The target was a DUF2218 domain-containing protein from Vibrio.

Target sequence: MLHAKTHVHSEHVSKYLVVLCRHFARKVHAQWDEWQGIVHFPVGTARMEVDEKRSTLSIFCEAEDDKQLAMLKQVLEQHMEMFARRETIVLIWD

Starting antibody Fv, numbered sequentially along each chain: VH: EVQLVQSGAEVKKPGSSVKVSCKASGGSFRRSTFSWVRQAPGQGLEWMGGIGVKYGNTNYAQKFQGRVTITADESTSTAYMELSSLRSEDTAVYYCARRNVFAPKDQHPSWGQGTLVTVSS VL: NFMLTQPHSVSESPGKTVTISCTRSSGDIRDGLIYWYQQRPGSAPTTVIYRYDERPSGVPDRFSGSIDSSSNSASLTISGLKTEDEADYYCQSYDIDVLAYVFGGGTKLTVL

In silico complex, binder last:
Amino acid sequence: MLHAKTHVHSEHVSKYLVVLCRHFARKVHAQWDEWQGIVHFPVGTARMEVDEKRSTLSIFCEAEDDKQLAMLKQVLEQHMEMFARRETIVLIWD
Amino acid sequence: EVQLVQSGAEVKKPGSSVKVSCKASGGSFRRSTFSWVRQAPGQGLEWMGGIGVKYGNTNYAQKFQGRVTITADESTSTAYMELSSLRSEDTAVYYCARRNVFAPKDQHPSWGQGTLVTVSS
Amino acid sequence: NFMLTQPHSVSESPGKTVTISCTRSSGDIRDGLIYWYQQRPGSAPTTVIYRYDERPSGVPDRFSGSIDSSSNSASLTISGLKTEDEADYYCQSYDIDVLAYVFGGGTKLTVL
Repeated sequence: MLHAKTHVHSEHVSKYLVVLCRHFARKVHAQWDEWQGIVHFPVGTARMEVDEKRSTLSIFCEAEDDKQLAMLKQVLEQHMEMFARRETIVLIWD
Repeated sequence: EVQLVQSGAEVKKPGSSVKVSCKASGGSFRRSTFSWVRQAPGQGLEWMGGIGVKYGNTNYAQKFQGRVTITADESTSTAYMELSSLRSEDTAVYYCARRNVFAPKDQHPSWGQGTLVTVSS
Repeated sequence: NFMLTQPHSVSESPGKTVTISCTRSSGDIRDGLIYWYQQRPGSAPTTVIYRYDERPSGVPDRFSGSIDSSSNSASLTISGLKTEDEADYYCQSYDIDVLAYVFGGGTKLTVL
């Protein structure tokens, strides 16, 4: 399993978690509450956590190979951009 | 097996406060989200607020903002709800509910047995 | 801010099927996960459906959940009704605009 993580700083992080998970739940298995979420894509799994004190959304990805991990990152980047209409958010992966 | 055990029934005077505990066993306490829900006699369920244990995130229903404080203690695996400035309308059974969306199983909410709080003069 | 509206009561005979509706007043029913709780008199609620249509371990498969976008509602369906199913049933969802959970008003199921 390969791993990647990113941290998003915004005052809207709880909304972004819910909006992302809700959107993906239309097509794939997802479960969330207001502070935690998990999405099971065909290419891998994304776990999301909110720390309200630090205004941080953490996204933890895992996939079996580099191609699948790159696809997962791209899907998250595209949808983050779509939902963060009022601000610019760039995902920097570790 | 996830299990929640709440503190015993309380009788309170108007203007006082009550603190109800919810001790959890099984699963990961740290990865849990707790909700507090109350039910006045003959009435439905009413969400009061919740806490995400790992980061200490809290959220409160507008109706209770300023009167409710929800906390969690990882060392005792116990969530707490404190309601201040009690009135007779606060007479209800108070429930805690626990969920963990990351659990391999038992991702659904589990409920405590309830705590009757009676507010009377 | 939205409300979840349930019928106040429903009744049906043993062995039959009942459906309890949960209608969201504004926004989309799909915007928040749907949970269903059963509460017998004098007892704490228990979860019978979570995440729209999933059953906890130990809940009979005669309990099922669904959503219908055209009516903006969720439904709990109980087939093969038993007298032990007589209880109050509550739906729950999440309001992302105020970051709060919302309960339906509850439905008393009578099994005659």

All structures and effects on binding described here were computed, not measured at the bench.

The first design carried VL Y52H, and the predicted effect was positive. Neither tyrosine nor histidine at this CDR-L2 position made lasting contact with the target, so the contacts did not explain the gain. The swap was kept, making this the best design so far.

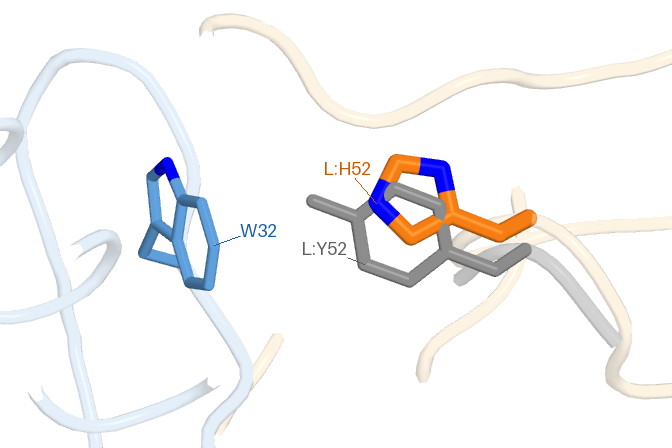
VL Y52H with target W32, showing the old side chain in gray, the new one in orange and the target residue in blue. Each close-up shows one of several predicted models, with close polar atoms joined by dashes; the text follows the consensus of the predictions, so the two can differ.

VH N57R came next and had a large negative predicted effect. In CDR-H2, the asparagine had rested against target W35 and E52 and hydrogen-bonded to the backbone of target V50 and E52. The arginine variant could not be placed reliably, so its contacts were unknown. A short amide suits close pairing with a backbone, and the much longer arginine probably could not reproduce that fit. The swap was dropped.

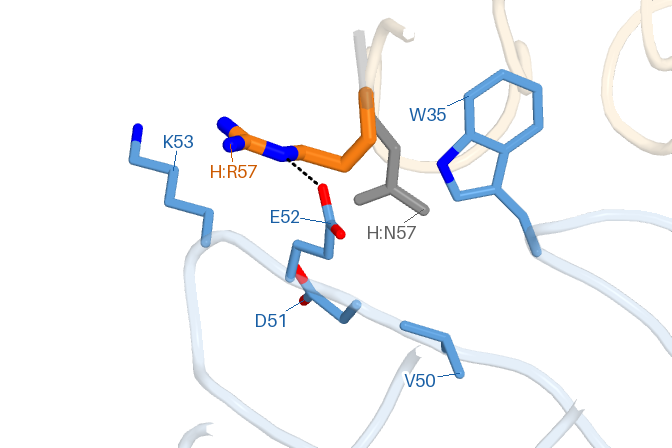
VH N57R with target W35, V50, D51, E52 and K53.

For VH Q107D, in CDR-H3, the predicted effect was positive. The glutamine had lain against target Q31, and the aspartate kept that contact while also hydrogen-bonding to it. A carboxylate is a good acceptor for an amide's hydrogens, which may explain the gain. This swap joined VL Y52H in the best design so far.

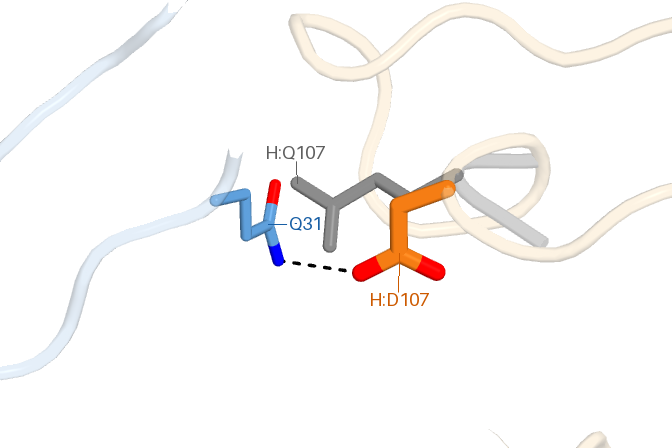
VH Q107D with target Q31.

VL I96Q was predicted to be neutral. The CDR-L3 isoleucine had packed against K15 and V18 on a target helix, whereas glutamine gave up that packing and hydrogen-bonded to target R22. One kind of contact apparently paid for the other, and isoleucine stayed.

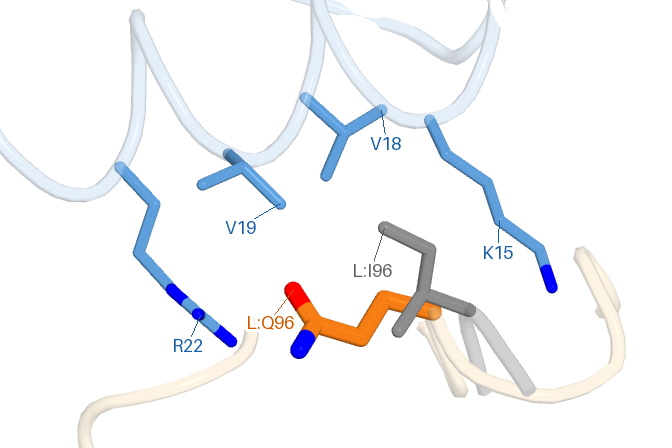
VL I96Q with target K15, V18, V19 and R22.

With VH G52F, the predicted effect was negative. The CDR-H2 glycine had only grazed target W35, while phenylalanine pressed against both W35 and Q36. VH R31 also gained a salt bridge to target E49, and VH V101 reached target G37. However, VH T33 lost its packing against target D33, and VL D31 lost a backbone hydrogen bond with target R22. The bulky ring may have shifted the binder enough to outweigh the new contacts, so glycine was retained.

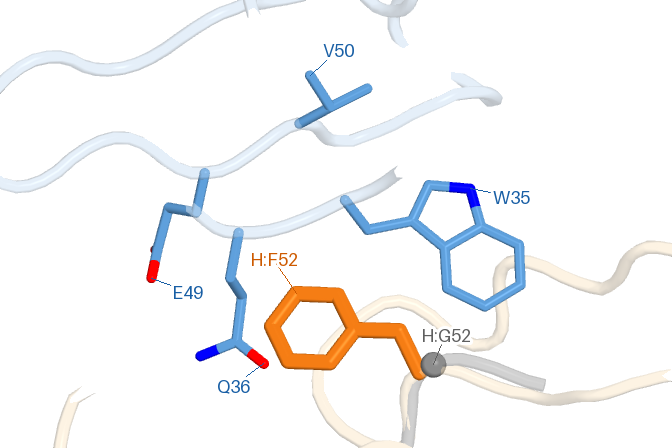
VH G52F with target W35, Q36, E49 and V50.

The next design, VL L99R, had a positive predicted effect. Leucine at this CDR-L3 position had no stable partner, but arginine formed salt bridges with target E34 and E52. Around it, VH N59 took over from VL Y101 in packing against and hydrogen-bonding to target E34, and VH V101 gained a backbone hydrogen bond with target Q31. A long, positively charged side chain seemed well matched to these acidic residues. The swap was carried forward with VL Y52H + VH Q107D.

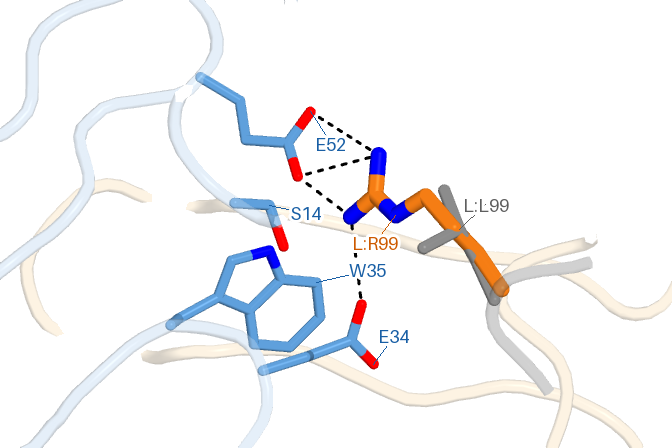
VL L99R with target S14, E34, W35 and E52.

Against that new best design so far, VH R31Y made no appreciable predicted difference. The CDR-H1 arginine had hydrogen-bonded through its backbone to target Q36, with its charge close to the like charge of target R47. Tyrosine kept the bond and removed the charge, so any repulsion was probably minor. The swap was not kept.

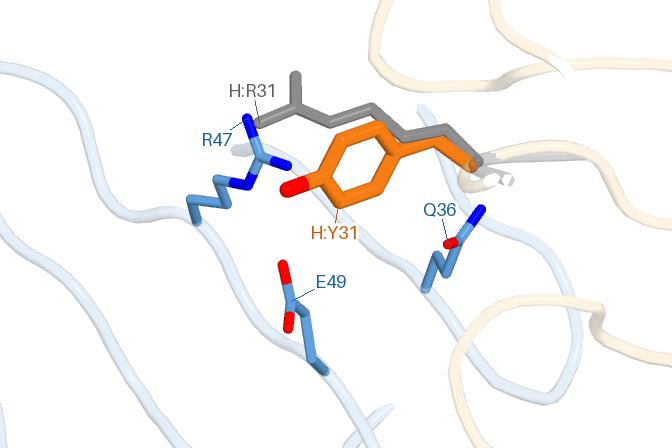
VH R31Y with target Q36, R47 and E49.

The predicted effect of VL I96L was neutral. Leucine covered target K15 and V18 just as isoleucine had, suggesting that this patch of helix cared little about where the side chain branched. Isoleucine remained.

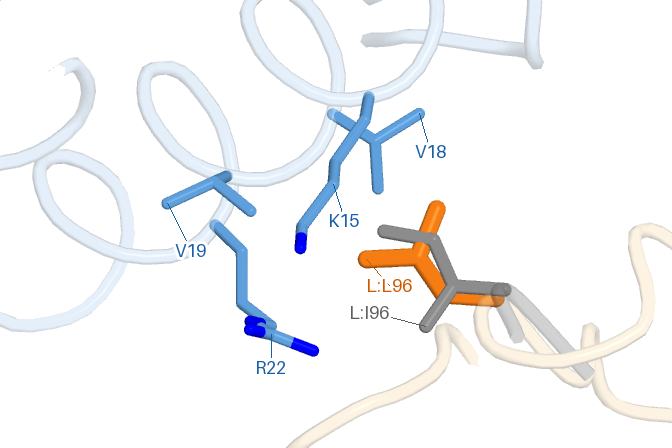
VL I96L with target K15, V18, V19 and R22.

VH G56M, in CDR-H2, came out even in the prediction. Glycine had made no persistent contact, while methionine formed a backbone hydrogen bond with target K53. Meanwhile, the backbone bond from VH V101 to target Q31 disappeared. The gain and loss may have cancelled, and the swap was set aside.

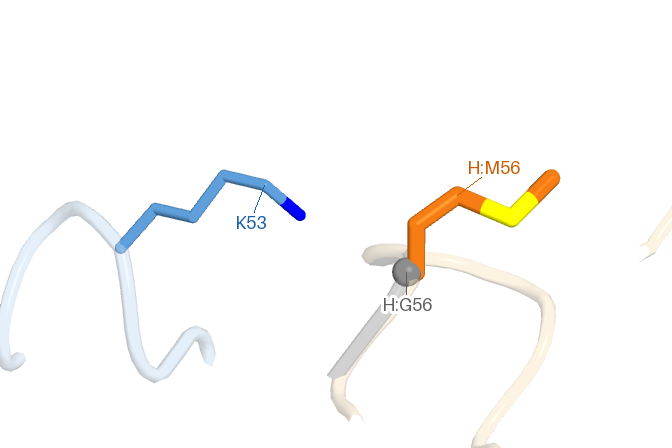
VH G56M with target K53.

A design with VH R31S showed a negligible predicted effect and was not taken further. Like tyrosine, serine preserved the backbone hydrogen bond to target Q36 and removed the positive charge near target R47. A main-chain bond needs no particular side chain, which probably explained why such different sizes were tolerated.

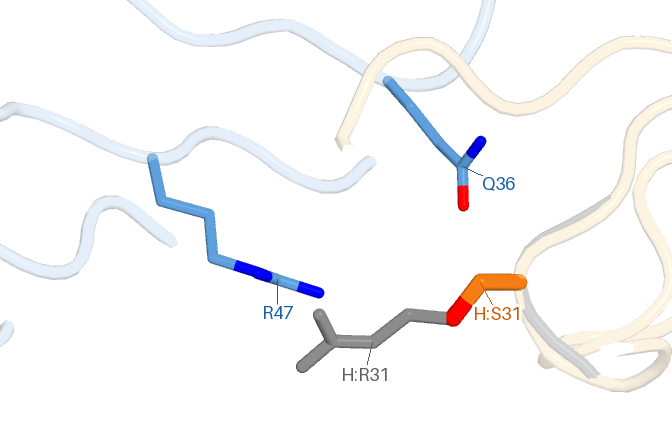
VH R31S with target Q36 and R47.

For VH T58Q, the prediction was essentially unchanged. The CDR-H2 threonine had only brushed target W35, and the longer glutamine brushed W35 and E52. Neither appeared to engage the target closely enough to matter, so threonine stayed.

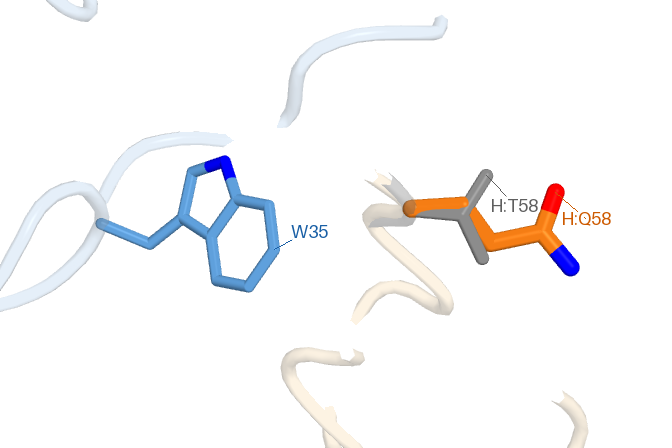
VH T58Q with target W35.

VH G56D had a neutral predicted effect. Where glycine had lacked a partner, aspartate lay against target K53 and formed a salt bridge with it, but VL R51 lost its packing against target Q31. That loss may have offset the gain. Surface salt bridges also often yield little, because both charges must shed some water to pair. The swap was not adopted.

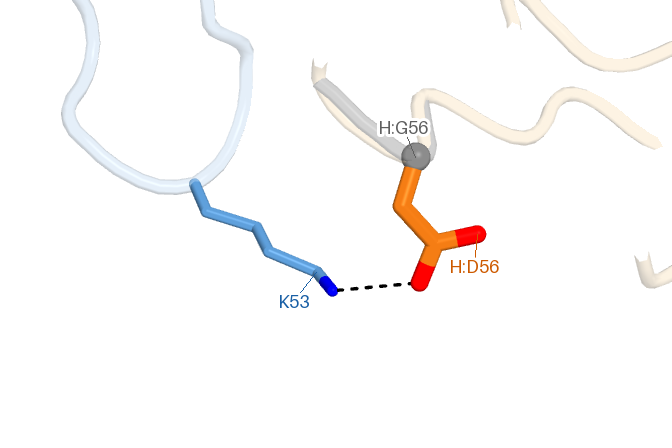
VH G56D with target K53.

Reversing a charge with VH R31D left predicted binding about where it was. Aspartate kept the backbone bond to target Q36 and turned the like-charge pairing with target R47 into a salt bridge, while VH K54 gained packing against target E49. Since arginine, tyrosine, serine and aspartate all fared alike, this side chain seemed to contribute little. Arginine was retained.

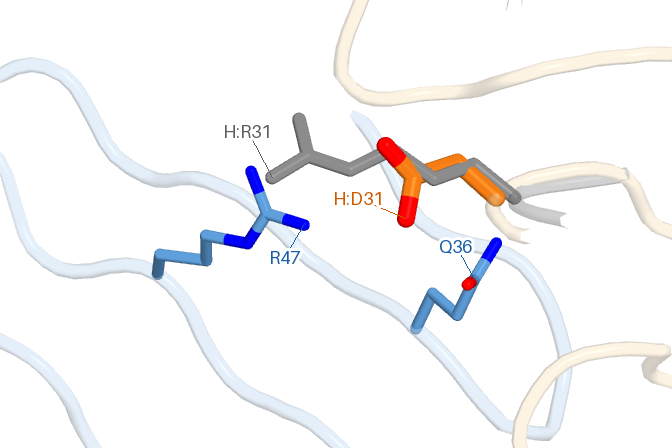
VH R31D with target Q36 and R47.

In CDR-L1, VL L33Q was neutral by prediction. Glutamine leaned on target W32 as leucine had, so the contact evidently did not require a purely hydrophobic residue. VL R30 also came near the like charge of target R26, with no apparent net cost. Leucine stayed.

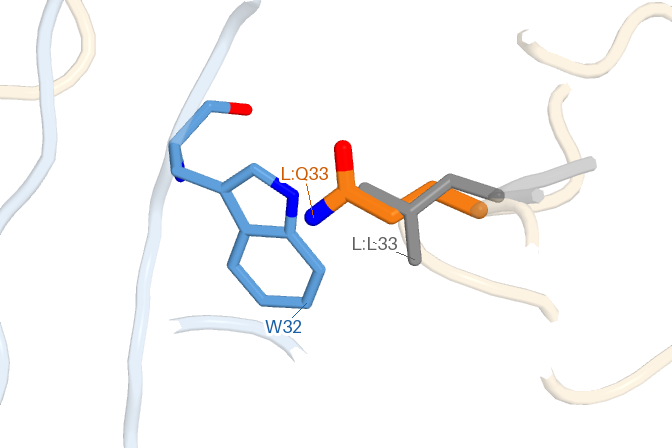
VL L33Q with target W32.

The predicted effect of VH K54R was negligible. Both residues at this CDR-H2 position formed a salt bridge with target E49 while sitting near the positive charge of target R47. Elsewhere, VH D107 lost its hydrogen bond to target Q31 without an evident penalty, a reason for caution in crediting that bond alone for the earlier gain. Lysine was kept.

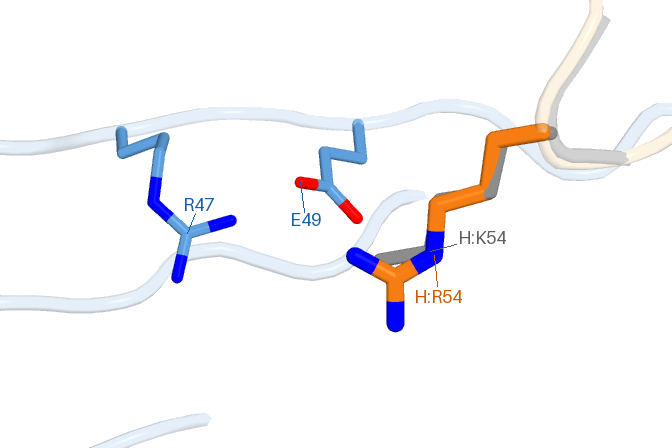
VH K54R with target R47 and E49.

VL V98T produced no real predicted change. Neither valine nor threonine at this CDR-L3 position held a contact with the target. VL Y101 regained its hydrogen bond and packing with target E34, but these brought no clear benefit, and the swap was left out.

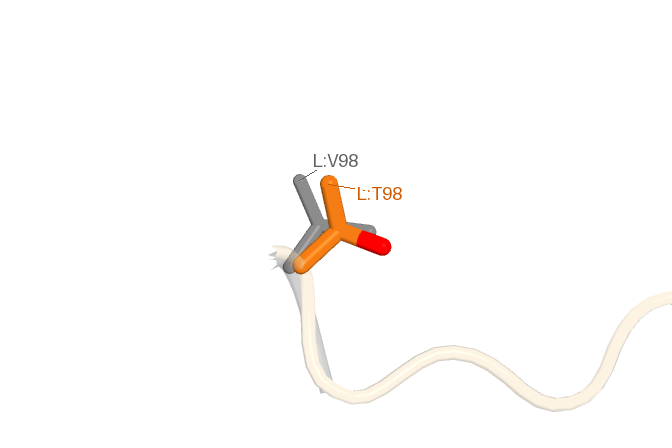
VL V98T, with no target residue close enough to be drawn.

With VH G52A, the predicted effect was neutral. Alanine turned glycine's glancing touch on target W35 into proper packing, without the wider rearrangement seen with phenylalanine. There appeared to be room for a methyl group but not comfortably for a ring. Glycine remained.

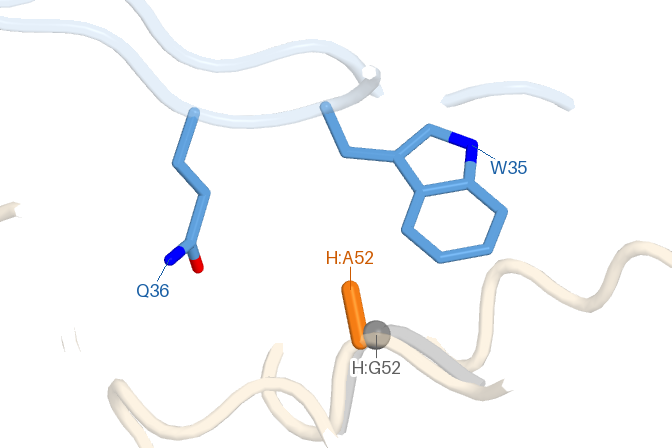
VH G52A with target W35 and Q36.

VL L33P was predicted to have little effect either way. Proline gave up leucine's contact with target W32, and VH V101 lost its backbone hydrogen bond to target Q31. Together with the glutamine result, this suggested that VL position 33 bore little of the load. The swap was not kept.

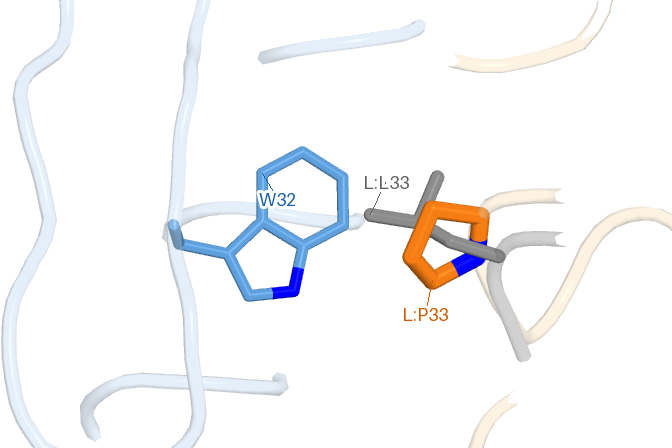
VL L33P with target W32.

The best design overall was VL Y52H + VH Q107D + VL L99R, and its predicted effect relative to the start was strongly positive.

Final sequences: VH: EVQLVQSGAEVKKPGSSVKVSCKASGGSFRRSTFSWVRQAPGQGLEWMGGIGVKYGNTNYAQKFQGRVTITADESTSTAYMELSSLRSEDTAVYYCARRNVFAPKDDHPSWGQGTLVTVSS VL: NFMLTQPHSVSESPGKTVTISCTRSSGDIRDGLIYWYQQRPGSAPTTVIYRHDERPSGVPDRFSGSIDSSSNSASLTISGLKTEDEADYYCQSYDIDVRAYVFGGGTKLTVL

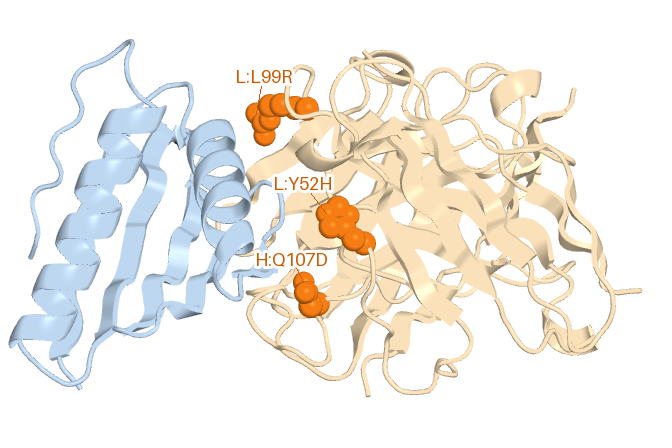
The whole final complex, with the target in pale blue, the binder in pale orange and the side chains that differ from the start as orange spheres.

The confidently modelled final interface centred on the target's strand and loop from Q31 to I38 and its stretch from R47 to E52. There, the predictions favored a short amide at VH 57, lying against target W35 and bonding to the backbone of V50 and E52. They also favored arginine at VL 99 to pair with target E34 and E52, and aspartate at VH 107 beside target Q31. Histidine was preferred to tyrosine at VL 52, for reasons the contacts did not reveal.

Much of the remaining contact came from positions that were never varied, so their ideal side chains stayed unknown. Aromatic VH Y55 and F102 and aliphatic VH V101 covered the target's strands, while polar VH T33 and N59 hydrogen-bonded to target loop residues D33 and E34. VL Y94 lay against target E34, VL R51 bonded to the backbone of target A30, and acidic VL D31 paired with target R22. Among the varied positions, VH 54 accepted either lysine or arginine opposite target E49, and VH 31, 56 and 58 and VL 33, 96 and 98 tolerated everything tried.

The predictions argued most strongly against arginine at VH 57, and also against a bulky ring at VH 52, where glycine or alanine fitted. They gave no reason to chase every available charge pair either: new salt bridges to target R47 or K53 left predicted binding unchanged, whereas reaching target E34 and E52 from VL 99 improved it.